Client: The target is a TolC family protein from bacteria, possibly just one domain of it, and the design is a 78-residue minibinder.

Target sequence: SISVATFYLQVIAAKKQIEIAEVQILQTKTQLAFTRKRVDAGALPELNAAEIEAQLARDTTTLVNAQASYEQALIQLKAAINLDMATPFE

Starting binder sequence: NNNRNRSNRRAERLFKIIIALLVRARSAPPPEQRRLVAVLERLLREAEEIMRDDDDPVIRRIFRDLKREVNRLRAEAA

A model of the two together, with the target as the first chain:
Amino acid sequence: SISVATFYLQVIAAKKQIEIAEVQILQTKTQLAFTRKRVDAGALPELNAAEIEAQLARDTTTLVNAQASYEQALIQLKAAINLDMATPFE
Amino acid sequence: NNNRNRSNRRAERLFKIIIALLVRARSAPPPEQRRLVAVLERLLREAEEIMRDDDDPVIRRIFRDLKREVNRLRAEAA
Repeated sequence: SISVATFYLQVIAAKKQIEIAEVQILQTKTQLAFTRKRVDAGALPELNAAEIEAQLARDTTTLVNAQASYEQALIQLKAAINLDMATPFE
Repeated sequence: NNNRNRSNRRAERLFKIIIALLVRARSAPPPEQRRLVAVLERLLREAEEIMRDDDDPVIRRIFRDLKREVNRLRAEAA
């Protein structure tokens, strides 16, 4: 019972981390798209776009890690529910 | 082109505002969420008008993703 509640909260927290990571990627993709337009117009050096591309790669890794954590938390929750249900009452 | 550069700057500012309001709307109580969704839909239409002649596939993908999320929030707030 306590284990089920703990893992449920972990699933909720992990899902929020996925949402945060998705917003960050969207913000970085937007910045890259408009920075690329400035670079292509000659208003900014290529380095500025490259820096944002590097940030996007880091943001993507963060999302992948958050997704993995969510899957692990969900597995733990399912296992805890199964164990709790299998425990006989005396 | 100065006009295109001005349009791009305006659109970028709108996208930043849209994303910020989207984050706020995700955690807003339903009455506030409904109001924020209406604002988001109006701002998305404005941004699309500014960028109507832009054929950048990345920008078009960003619009698609934002519209999908706003539609999801509309359904939740209903």

What does the site look like?

Consultant: It is a helical surface running from the target's V23 and L26, past Q27, T30, Q31, A33 and F34, to K37, R38 and A41. The binder meets it mainly with helices 1 and 3. All structures and binding outcomes here are predictions from modeled complexes, not measurements.

Client: The starting design is our template, and edits are always to the binder. What happens in round 1, with D56Q in a loop and I59R and L66F in helix 3?

Consultant: Predicted binding is much weaker. In the template, D56 forms a salt bridge with the target's K37, I59 lies against its A33, F34 and K37, and L66 meets its L26. The variant has no reliable placement, so its contacts are unknown. Removing an acid and adding an arginine near K37 could be unfavorable, but the edits cannot be judged separately.

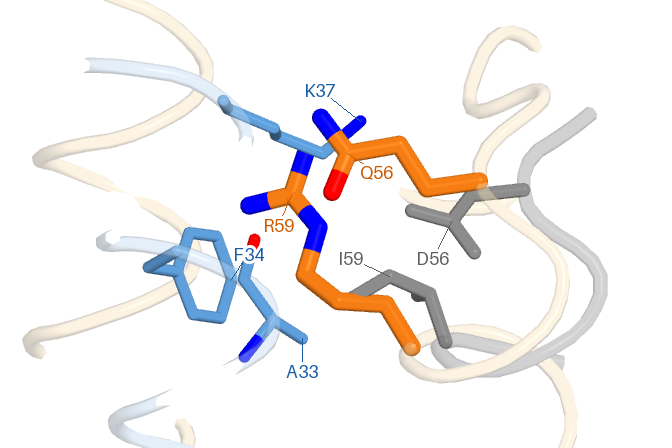
I59R and D56Q overlaid on the template's pose near target A33, F34 and K37, with old side chains gray, new ones orange and target residues blue. Dashes in these pictures mark polar contacts in a single prediction; the discussion ignores those that don't recur across predictions.

Client: Round 2 combines N8K and E12P in helix 1 with D56S. How does it fare?

Consultant: It is a far poorer predicted binder, with no dependable pose. N8 and E12 ordinarily rest on the target's F34, while E12 and D56 pair with its R38 and K37. The edits remove both acids, and proline tends to disrupt a helix, so there are several possible causes.

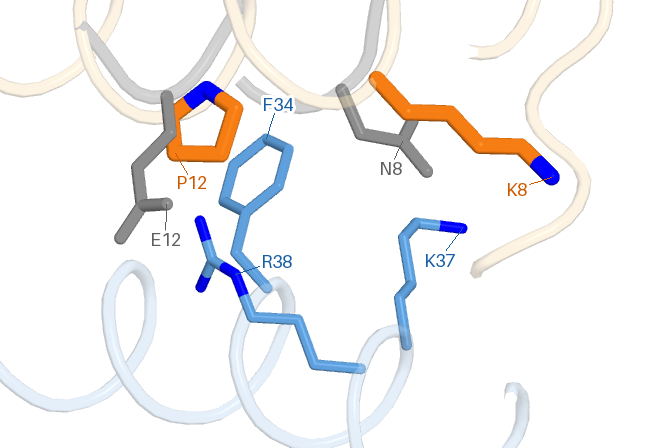
E12P and N8K superimposed on the template's pose, beside target F34, K37 and R38.

Client: And A11M and R26S in helix 1, with I62V in helix 3, in round 3?

Consultant: These weaken predicted binding greatly. M11 still touches the target's F34 and V62 its T30, while position 26 trades a hydrogen bond to the target's E19 backbone for a backbone hydrogen bond with target K16. The binder's I19 shifts from L26 to T30, its N8 and V23 lose their contacts, and its D65 reaches L26. Binder E69 also comes near target E22, a like charge. The fit seems disturbed broadly, with no single edit clearly responsible.

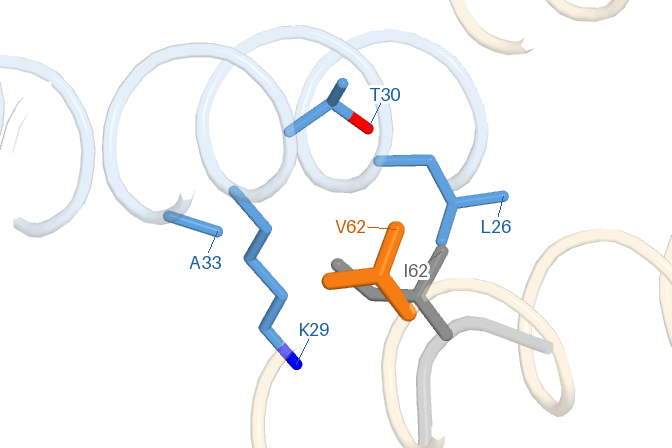
I62V shown with target L26, K29, T30 and A33.

Client: Round 4 tries F15W, R26E and D54G. What comes out?

Consultant: A much poorer predicted binder, which cannot be placed with confidence. The template's F15 covers target T30 and F34, R26 bonds to the backbone of target E19, and the loop residue D54 pairs with target K37. A bulkier ring, a reversed charge and a lost acid could each contribute.

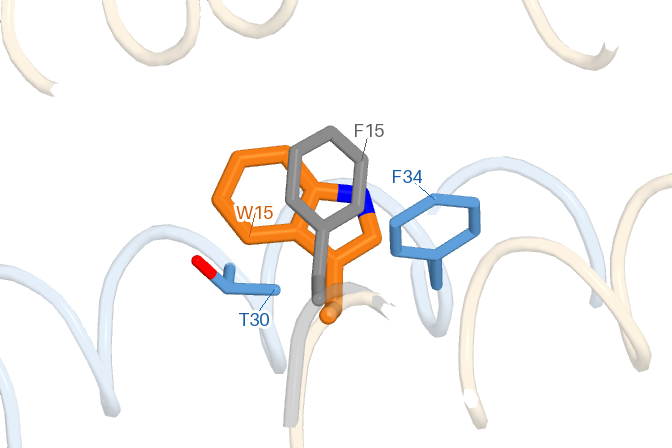
F15W laid over the template's pose at target T30 and F34.

Client: What about F15Q, R26E and L66V in round 5?

Consultant: Predicted binding is far weaker, and the pose is uncertain. Glutamine replaces the ring lying on target T30 and F34, and valine shortens the side chain reaching target L26, so I suspect a loss of hydrophobic cover. R26E may also put an acid near the target's E19.

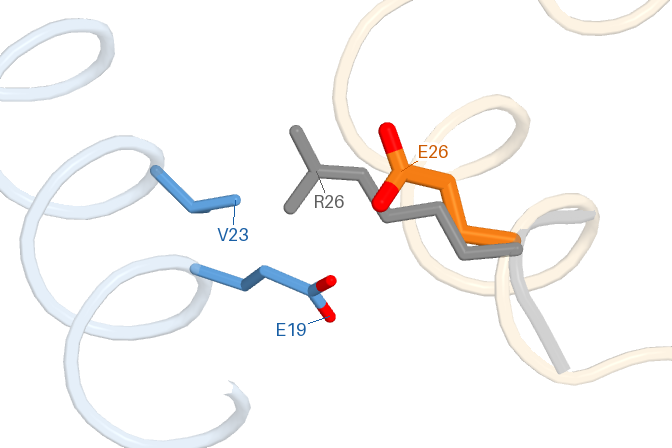
R26E mapped onto the template's pose near target E19 and V23.

Client: Round 6 makes E12K, F15M and R26K, all in helix 1. Where does that leave it?

Consultant: Far weaker in predicted binding, with no trustworthy pose. Lysine keeps the charge at 26, though it may not reproduce the bond to target E19. E12K turns the partner of target R38 into a like charge, and F15M removes the ring beside target F34. Their shares of the loss are unknown.

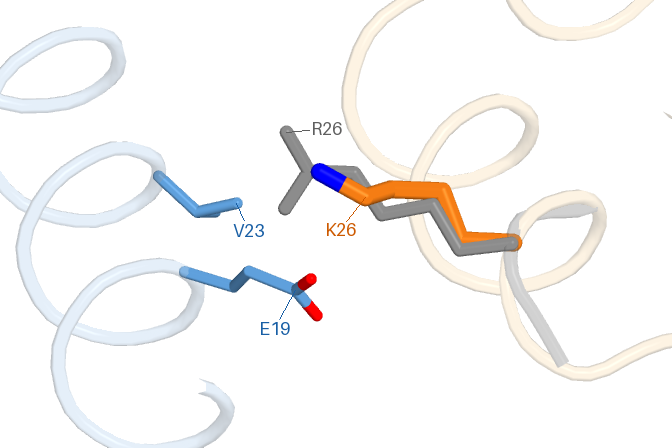
R26K overlaid on the template's pose, with target E19 and V23.

Client: What does N8K do alone, in round 7?

Consultant: It makes a much poorer predicted binder. N8 sits against the target's F34, whereas the lysine variant has no settled placement. A long, positive side chain may be unwelcome near the target's K37 and R38. This edit could be enough to explain round 2, though that does not clear the other edits there.

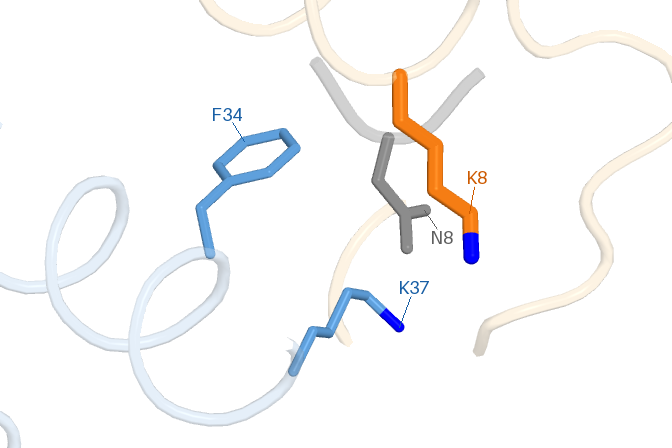
N8K beside target F34 and K37.

Client: Round 8 brings A11W, E12I and F15M. What is the prediction?

Consultant: Much weaker binding, and no convincing pose. All three original residues touch the target's F34. Tryptophan may crowd the space that alanine fits, isoleucine cannot pair with target R38, and methionine lacks the ring of F15. Simply surrounding F34 with hydrophobic residues does not appear to be enough.

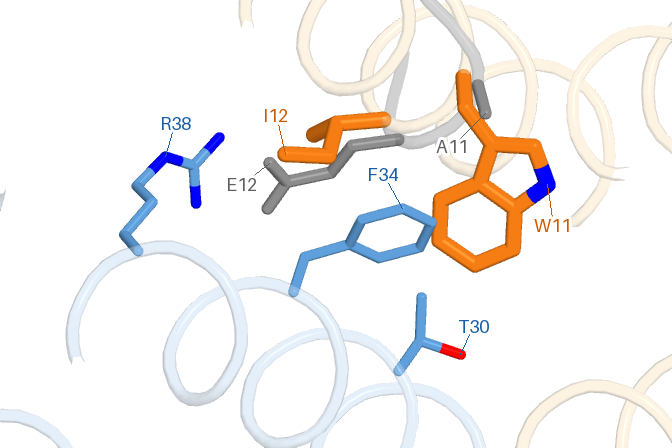
E12I and A11W set onto the template's pose, with target T30, F34 and R38.

Client: And E12D by itself, in round 9?

Consultant: Predicted binding is essentially unchanged, and the template stays. The shorter acid still touches target F34 but loses the salt bridge to R38. Meanwhile the binder's R26 gains a salt bridge with target E19 and its D65 meets L26, while its V23 loses target V23 and its I59 loses A33. Either the R38 bridge is dispensable or the new contacts compensate.

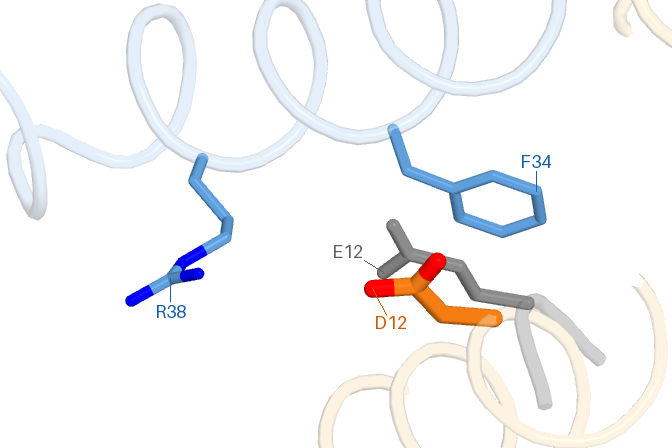
E12D next to target F34 and R38.

Client: Round 10 tests F15W alone. How does it compare?

Consultant: It is a poorer predicted binder. Tryptophan still covers target T30 and F34, but the binder's N8 and M51, the latter in helix 2, lose hold of F34, and the two V23 residues separate. Binder L22 now meets target V23, R26 pairs with target E19, and D56 lies against target K37, apparently without making up the loss. The larger ring probably displaces its neighbors around F34.

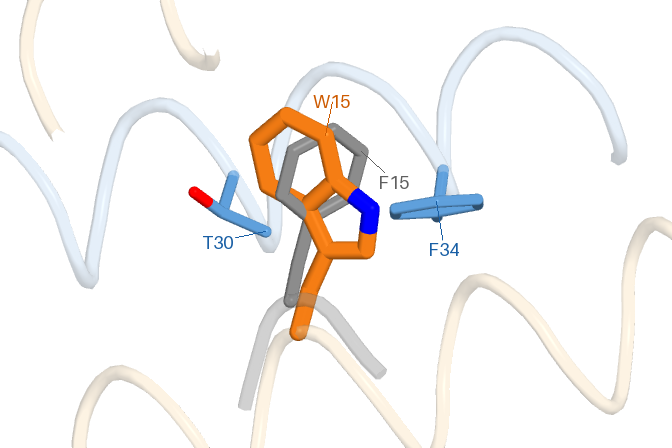
F15W against target T30 and F34.

Client: Round 11 edits each helix, with I19L, M51A and I62F. What follows?

Consultant: Predicted binding is much weaker, and the binder's position is unresolved. In the template, I19 touches target L26 and Q27, M51 touches F34, and I62 touches T30. The replacements are all nonpolar, so shape and size may be the problem, though I cannot say at which position.

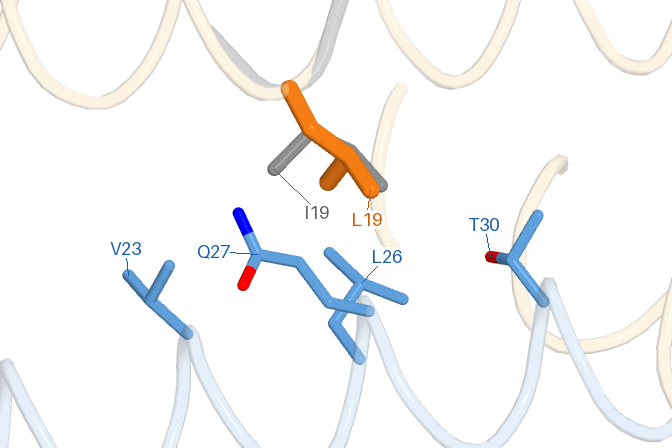
I19L superimposed on the template's pose, with target V23, L26, Q27 and T30.

Client: What about L66W in helix 3, in round 12?

Consultant: This is a better predicted binder, and it becomes the template. Tryptophan meets the target's L26 just as leucine does, with no new partner. Its broad ring plausibly buries that hydrophobic side chain more fully. The phenylalanine and valine tried here came with other edits, so they say little about the size this position prefers.

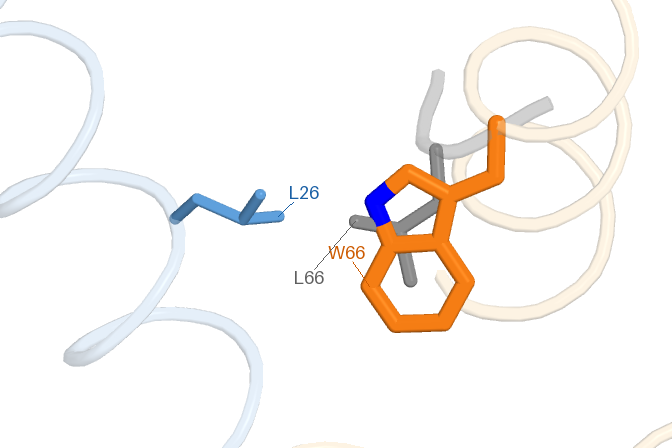
L66W beside target L26.

Client: Round 13 adds S27R, E48S and V58D, one in each helix. What is the result?

Consultant: Predicted binding is weaker, so they are dropped. None of the original residues has a steady target contact, and S48 gains none. D58 forms a salt bridge with target R36, but R27 approaches the like charge of target K16. Repulsion, or a cost to the binder's own helices, may outweigh the new bridge.

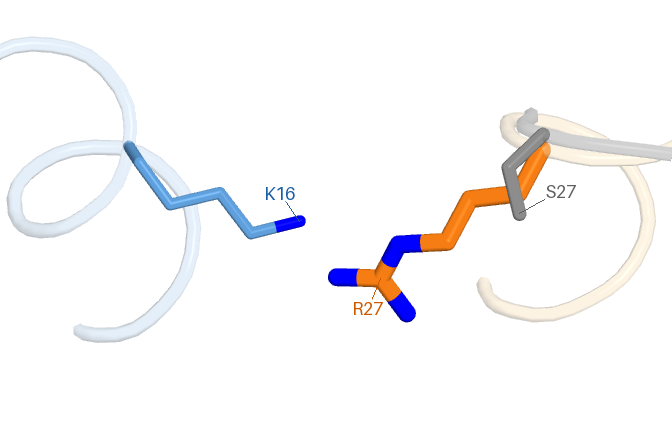
S27R near target K16.

Client: And R9F, E12M and I62L in round 14?

Consultant: That variant is a far poorer predicted binder, lacking a reliable pose. R9 only grazes the target's R38, E12 pairs with R38 and touches F34, and I62 in this template meets target L26. Swapping charged residues for greasy ones may suit the area around R38 badly, but the change at 62 could also matter.

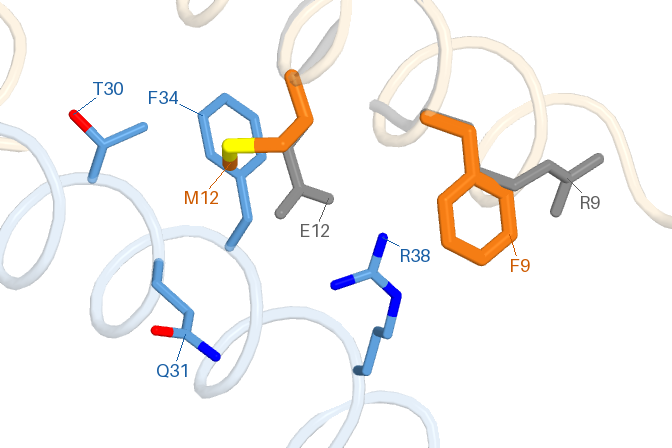
E12M and R9F laid over the template's pose, with target T30, Q31, F34 and R38.

Client: Round 15 is I59Y alone. How does it do?

Consultant: Predicted binding becomes much weaker. I59 rests on the target's A33, and with tyrosine no credible pose emerges. Where helix 3 comes close to so small a residue, there may be no room for a long, rigid ring.

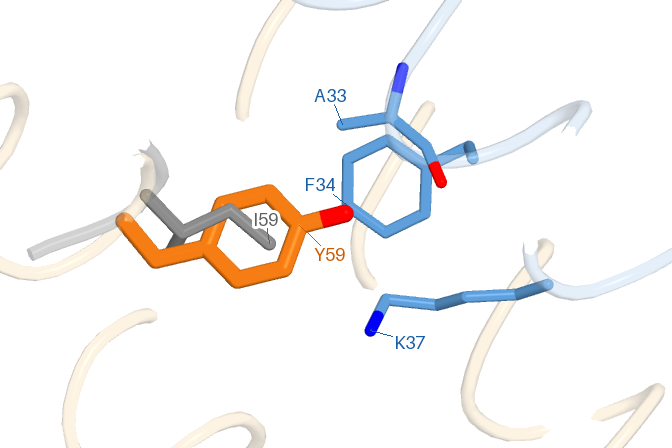
I59Y overlaid on the template's pose at target A33, F34 and K37.

Client: Round 16 combines N1M at the N-terminus with K16F and S27R in helix 1. What happens?

Consultant: Predicted binding is stronger, and this becomes the template. The binder's K16 has no steady target contact, whereas F16 lies across target Q27, T30 and Q31, whose side-chain carbons can support a ring. Positions 1 and 27 make no lasting contact before or after. K16F is therefore the likeliest cause, although it is not tested alone. S27R appears both here and in round 13, so its own effect is unclear.

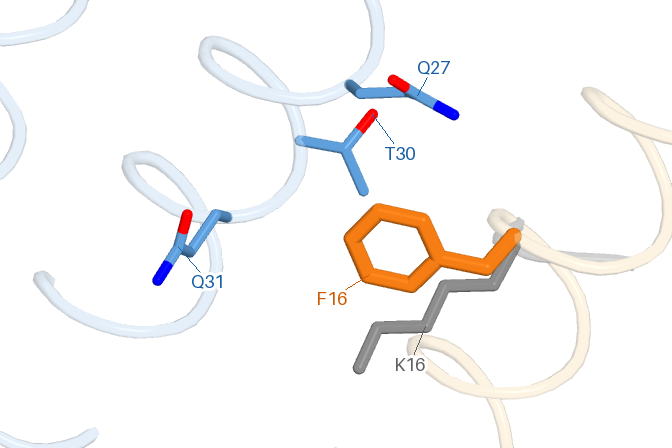
K16F with target Q27, T30 and Q31.

Client: Which design is best overall?

Consultant: The one from round 16, carrying N1M, K16F, S27R and L66W. It is a far better predicted binder than the start, with a confidently modeled interface.

Final binder sequence: MNNRNRSNRRAERLFFIIIALLVRARRAPPPEQRRLVAVLERLLREAEEIMRDDDDPVIRRIFRDWKREVNRLRAEAA

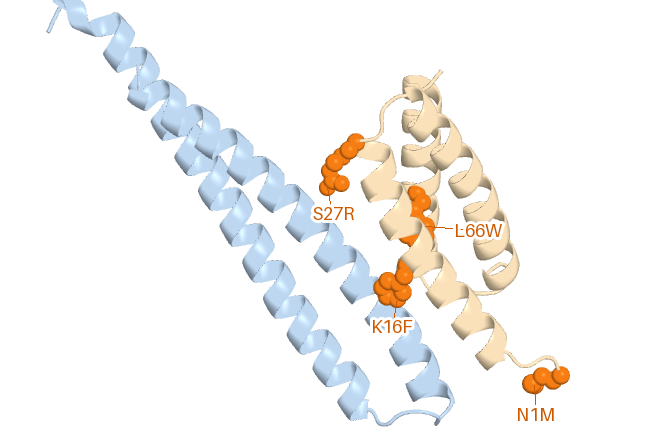
The whole final complex, with the target pale blue, the binder pale orange and side chains that differ from the start as orange spheres.

Client: So what does this target want from a binder?

Consultant: The predictions favor a close fit around the target's F34, supplied by the binder's N8, A11, E12, F15 and M51, with phenylalanine preferred to tryptophan at 15. Toward the other end, binder I19, I62 and a large tryptophan at 66 cover target L26, and binder V23 meets target V23. An aromatic residue at 16 probably helps by covering target Q27, T30 and Q31. Binder acids at 12 and 54 complement target R38 and K37, although aspartate serves about as well at 12 without the bridge.

The clearest things to avoid are lysine at 8 and tyrosine at 59, where the more compact isoleucine suits target A33. Added bulk seems to pay where there is uncovered surface to bury, and to cost where the fit is already close.